# Side-chain swaps in a nanobody against a barstar domain protein

The starting design is a nanobody (VHH) with no settled placement on its target, a barstar (barnase inhibitor) domain-containing protein from a Bacteroidales bacterium. Every structure and effect described here is computed, not measured.

Target sequence: MIFEIRREILGCELQNYDKRKTRFVFIGPDLTDKHSLLKIISDELGFPDYFGFNWDALDECLRDLHWLTENYVVFVINEKNRILSKEPIGQKNVFFSCLNDASDFWDNINDALESRALLSDLVFDVYYVED

Starting nanobody: QVQLQESGGGLVQAGGSLRLSCAASGSTSSIRHMGWYRQAPGKQRELVAVILNGATSYADSVKGRFTISRDNAKNTVYLQMDSLRPEDTAVYYCNAHTLSSYRADYWGQGTQVTVSS

Residues are numbered sequentially along each chain, not by an antibody scheme. Each variant is built on and compared with the current lead, initially the starting design.

## L52E

What does an acid do in place of the nanobody's CDR2 leucine?

L52E is predicted to weaken binding. The nanobody has no reliable pose with either residue, so contacts cannot explain the loss.

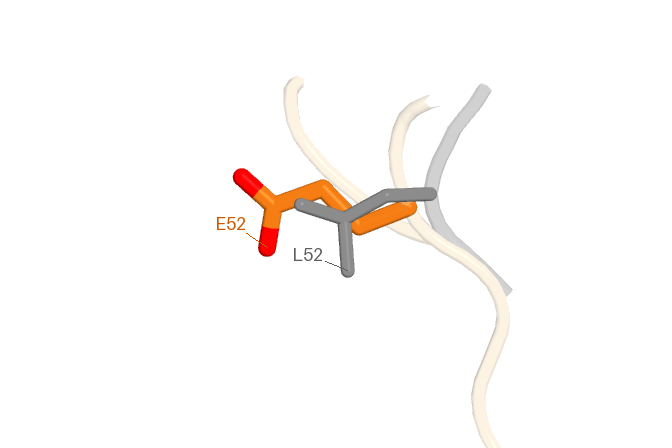
L52E, with the old binder overlaid on the new pose (old side chain gray, new orange; target residues, blue in close-ups, are too distant to appear). In every panel, a dashed line is a polar contact in that particular model; some don't hold up in repeat predictions, and the text doesn't count them.

## R103Y

How does tyrosine compare with arginine in CDR3?

Predicted affinity decreases with R103Y. The swap trades a positive charge for an aromatic ring, but the placement stays uncertain and offers no explanation.

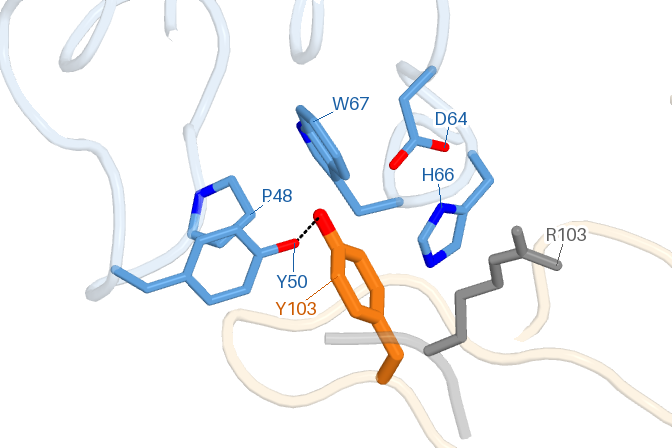
R103Y, with the old binder overlaid on the new pose, and target P48, Y50, D64, H66 and W67.

## Y102F

Does the neighboring CDR3 tyrosine need its hydroxyl?

Y102F is predicted to be neutral, and tyrosine stays. Without a dependable pose, this says little about the hydroxyl's role in a formed interface.

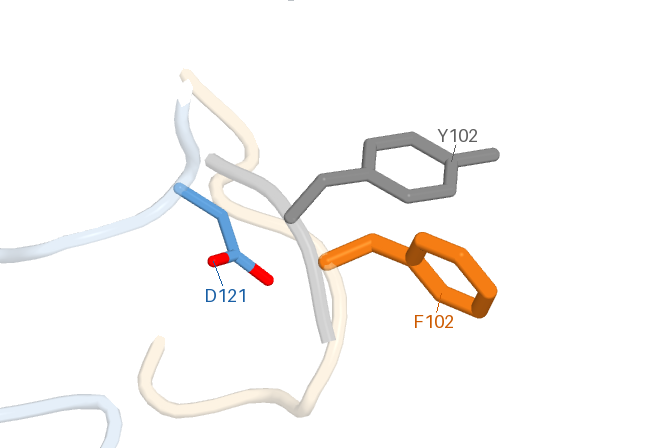
Y102F with target D121.

## L52I

What if the CDR2 leucine becomes its isomer?

L52I is predicted to be deleterious. Isoleucine remains hydrophobic but branches nearer the backbone, and the nanobody still finds no clear placement.

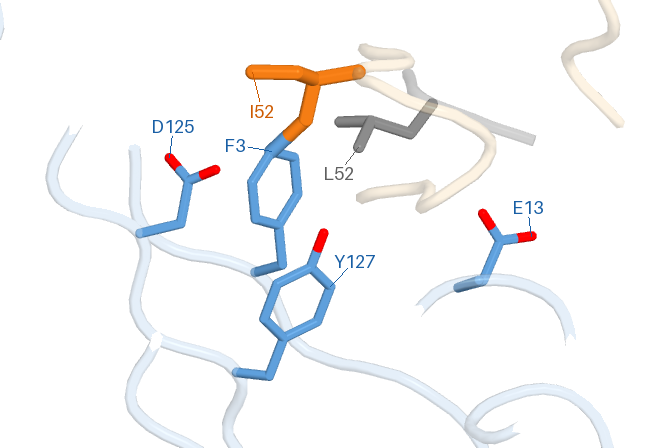
L52I with target F3, E13, D125 and Y127.

## A55S

What comes of adding a hydroxyl to CDR2's alanine?

For A55S, predicted affinity falls. Neither version settles on the target, so the cause is unclear.

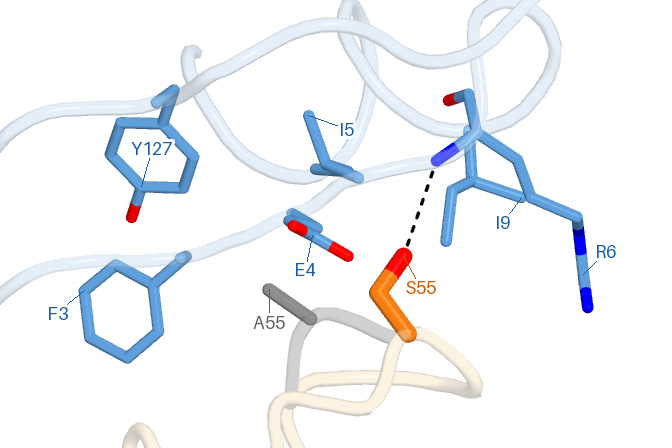
A55S with target F3, E4, I5, R6, I9 and Y127.

## L52R

How does a positive charge fare at position 52?

L52R is predicted to strengthen binding and becomes the current lead. A defined pose emerges, in which R52 rests against target F3 and E13, hydrogen-bonds to Y17 and Y127, and forms a salt bridge with D125.

This acidic, aromatic patch probably suits a long, positive hydrogen-bond donor. Leucine and isoleucine cannot make those polar links, and glutamate would bring the same charge as the target's acids.

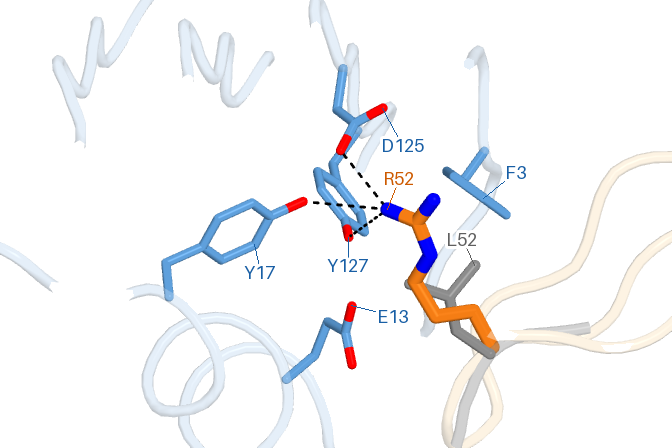
L52R with target F3, E13, Y17, D125 and Y127.

## R103K

Does it matter which basic residue occupies position 103?

R103K is predicted to be beneficial and is carried forward. Local contacts do not explain why: arginine only grazes target L122, and lysine has no consistent partner in this pose. Elsewhere, nanobody S57 gains packing against target M1.

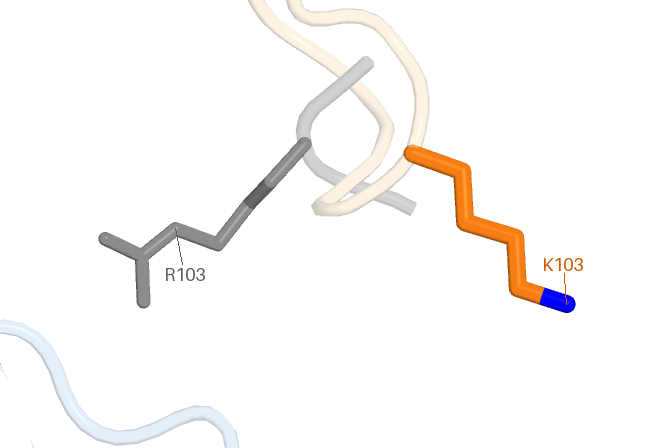
R103K, with the old binder overlaid on the new pose and no target residue near enough to draw.

## G54W and S57N

What happens when CDR2 takes tryptophan and asparagine together?

Predicted affinity increases with G54W and S57N, and both join the current lead. Glycine only skims target E4 and I9, whereas W54 lies against the helix residues I9, C12 and E13 and hydrogen-bonds to E13 through its backbone. N57 keeps serine's hydrogen bond to the backbone of target I2, but packs against I2 instead of M1 and F3.

The pose also shifts. Nanobody R32 trades its salt bridge with target E13 for one with D125 and packs against V123. Nanobody H33 meets target F3, while R52 stops packing against E13. The large ring plausibly covers helix surface that glycine leaves bare, but neither swap can be credited alone.

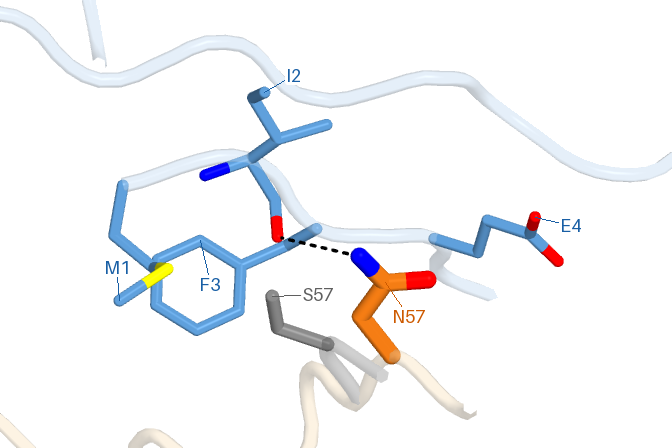
S57N with target M1, I2, F3 and E4.

## K103Y

How does tyrosine at 103 fare in this pose?

K103Y is predicted to weaken binding sharply. In the current lead, K103 now hydrogen-bonds to the backbones of target W106 and L122, bonds to N110 through its own backbone, and packs against D121 and L122. Tyrosine merely brushes L113 and L118.

Nanobody Y102 also loses target R116 and L119, although nanobody L99 gains contact with V123. Lysine's slim chain and amine probably reach backbone carbonyls that a ring cannot engage as well.

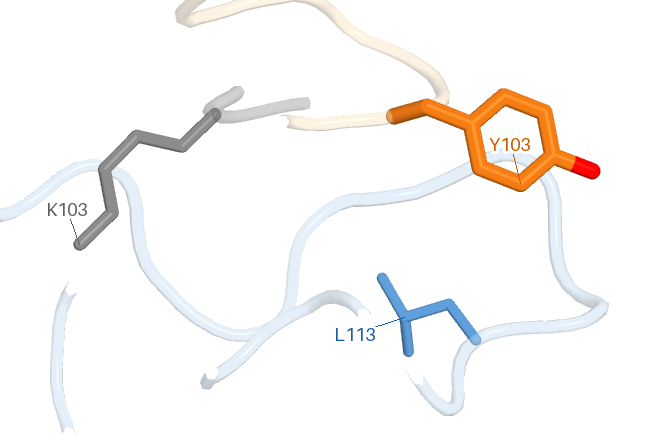
K103Y, with the old binder overlaid on the new pose, and target L113.

## S101R

What does arginine do in place of this CDR3 serine?

S101R is predicted to be damaging. Serine has only glancing contact with target D121, and arginine finds no stable partner. Nanobody L99 loses D121, and Y102 loses R116 and L119, suggesting that the bulkier residue unsettles the loop.

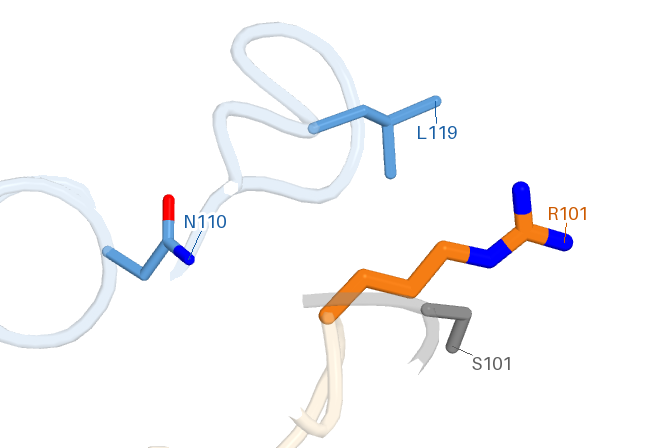
S101R with target N110 and L119.

## Y102E

Can glutamate stand in for tyrosine beside target R116?

Predicted affinity drops steeply with Y102E. Tyrosine hydrogen-bonds to R116 and packs against target L119, while glutamate forms no salt bridge and hardly reaches L118. Nanobody K103 also loses its backbone bond to N110 and its packing against L122. A complementary charge apparently cannot replace the ring's reach and surface.

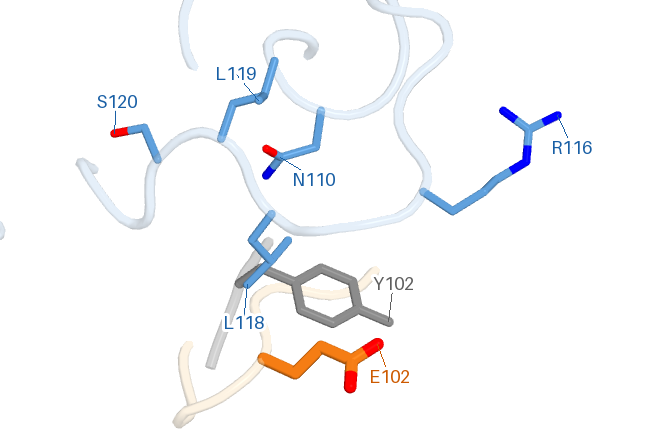
Y102E with target N110, R116, L118, L119 and S120.

## I51F

What does a larger hydrophobic residue do at CDR2 position 51?

I51F is predicted to be strongly deleterious. Isoleucine makes only marginal contact with target F3, yet with phenylalanine the pose becomes unreliable. That contact hardly explains the loss; I51 may instead support the loop's shape.

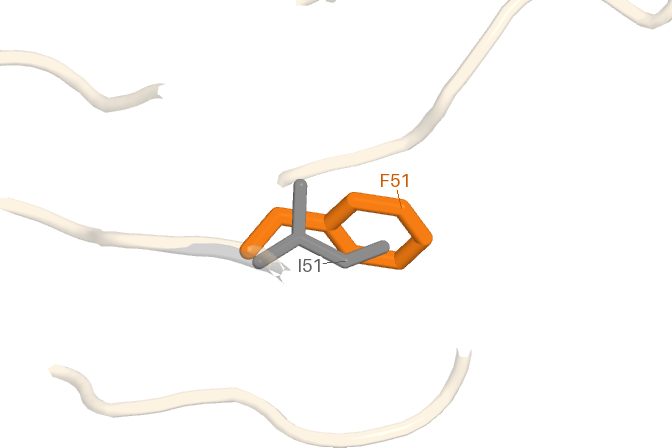
I51F, with no target residue near enough to draw.

## N53R

How does arginine behave in CDR2 next to target E13?

N53R is predicted to weaken binding greatly. Asparagine packs against E13 and hydrogen-bonds to it, whereas arginine bonds to target N16 and makes no salt bridge.

Nanobody R52 regains packing against E13, but in CDR3, Y102 loses R116 and L119, and K103 loses its bond to N110. The long, charged side chain may disturb how the whole nanobody sits.

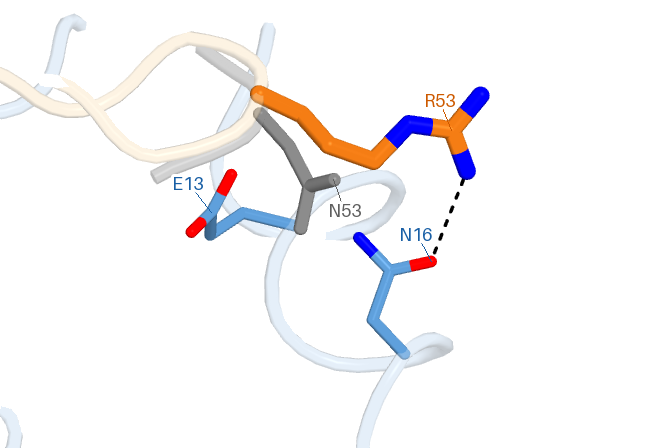
N53R with target E13 and N16.

## R32P

What follows when CDR1's arginine becomes proline?

R32P brings a large decrease in predicted affinity. Arginine packs against target V123 and pairs with D125, and with proline no trustworthy pose remains. Proline removes the charge and constrains the backbone, and either change could be responsible.

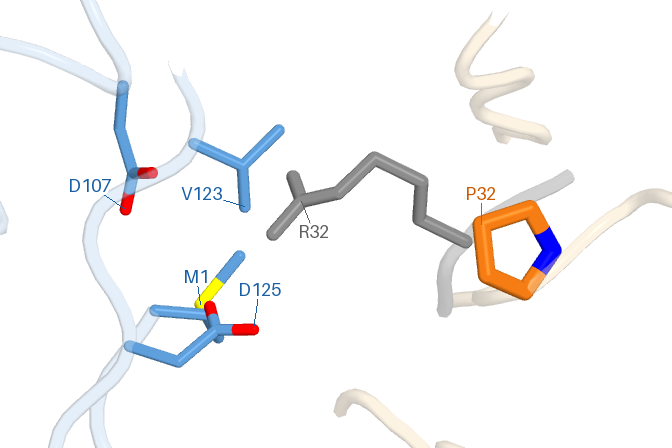
R32P with target M1, D107, V123 and D125.

## Y102F and K103H

How do phenylalanine and histidine work side by side in CDR3?

Together, Y102F and K103H are predicted to be damaging. F102 loses tyrosine's hydrogen bond to target R116 and its packing against L119, retaining only a light touch on R116. H103 still packs against D121 and bonds to the L122 backbone, but lacks lysine's bonds to W106 and N110.

The cost cannot be divided between the swaps, since Y102F was tried alone only before there was a defined pose.

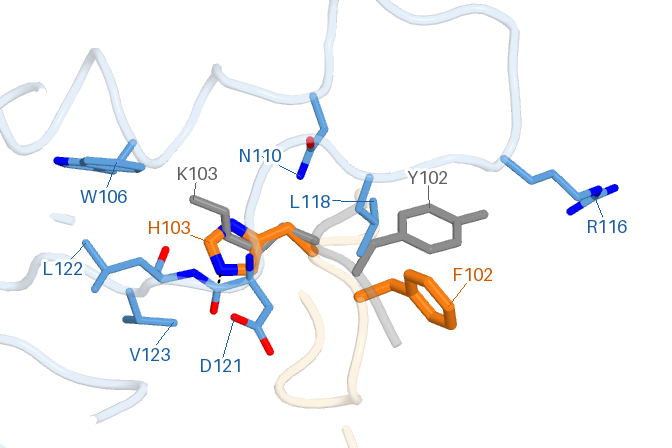
Y102F and K103H with target W106, N110, R116, L118, D121, L122 and V123.

## K103F

What about a purely hydrophobic ring at 103?

K103F is predicted to be highly deleterious. All of lysine's hydrogen bonds disappear, phenylalanine only skims target L118, and nanobody Y102 again loses R116 and L119. As with tyrosine, the ring seems unable to hold CDR3 in place.

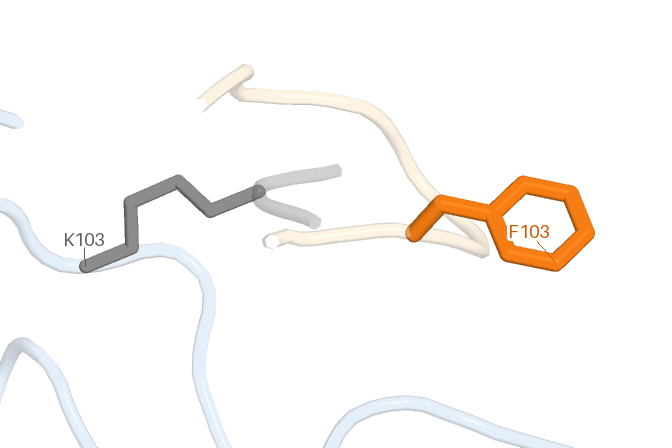
K103F, with the old binder overlaid on the new pose and no target residue near enough to draw.

## N53L

What does leucine do in place of the asparagine at 53?

N53L is predicted to strengthen binding greatly and is kept. Asparagine's side-chain hydrogen bond to target E13 gives way to one from the nanobody backbone, and leucine packs against both E13 and N16. Neighboring R52 gains hydrogen bonds to the E13 backbone and to N16, along with packing against N16.

A medium-sized nonpolar side chain probably seats CDR2 against this helix better than asparagine or arginine does.

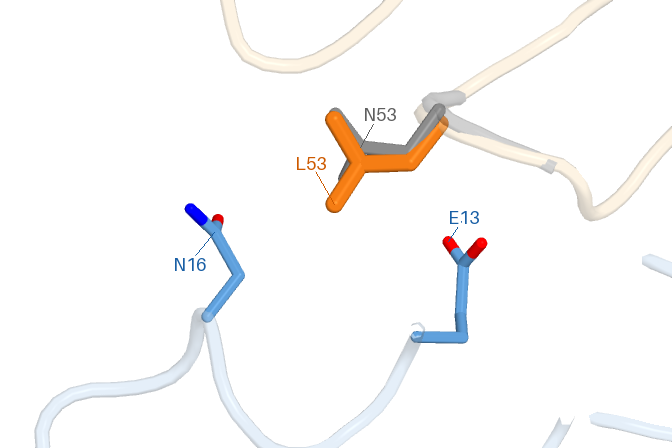
N53L with target E13 and N16.

## The resulting design

The best design carries L52R, N53L, G54W, S57N and R103K. Its modelled interface is confident, and it is predicted to bind far more strongly than the starting nanobody.

Final nanobody: QVQLQESGGGLVQAGGSLRLSCAASGSTSSIRHMGWYRQAPGKQRELVAVIRLWATNYADSVKGRFTISRDNAKNTVYLQMDSLRPEDTAVYYCNAHTLSSYKADYWGQGTQVTVSS

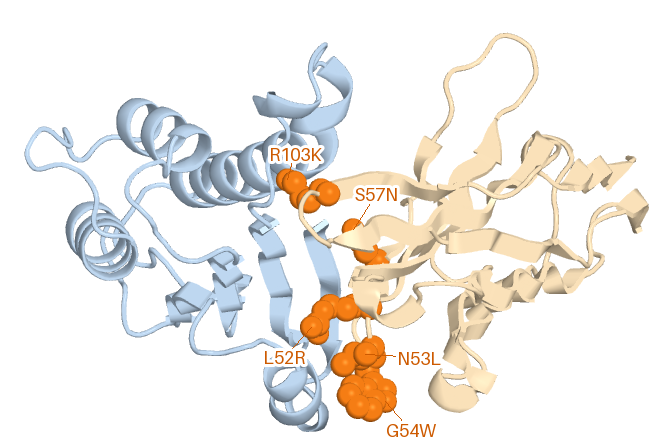
The whole final complex, with the target pale blue, the nanobody pale orange and the changed side chains as orange spheres.

## What does this target want from a binder?

The predictions favor a CDR2 that spans the target's first strand and the helix around E13. Position 52 suits arginine, which in the final design forms a salt bridge with target E13, hydrogen-bonds to N16 and Y127, and packs against F3 and Y17. Leucine at 53 and tryptophan at 54 cover the helix, though W54 was tested only with N57.

Nanobody H33, V50 and A55 pack around target F3, while T56 and N57 hydrogen-bond to the strand's backbone. Salt bridges join nanobody R32 to target D125 and framework K63 to target E4.

In CDR3, the predictions favor tyrosine at 102, against target R116 and L119, and lysine at 103, reaching the backbones of W106 and L122. Nanobody L99 adds packing against target Y72 and D121. Nanobody D105 lies near the like-charged target D111, a possible liability that no swap tests.

The predictions disfavor an acid at 52 or 102, an aliphatic residue at 52, rings at 103, arginine at 53 or 101, phenylalanine at 51 and proline at 32. A nearby opposite charge is no guarantee of a salt bridge, and a swap can cost contacts well beyond its own position.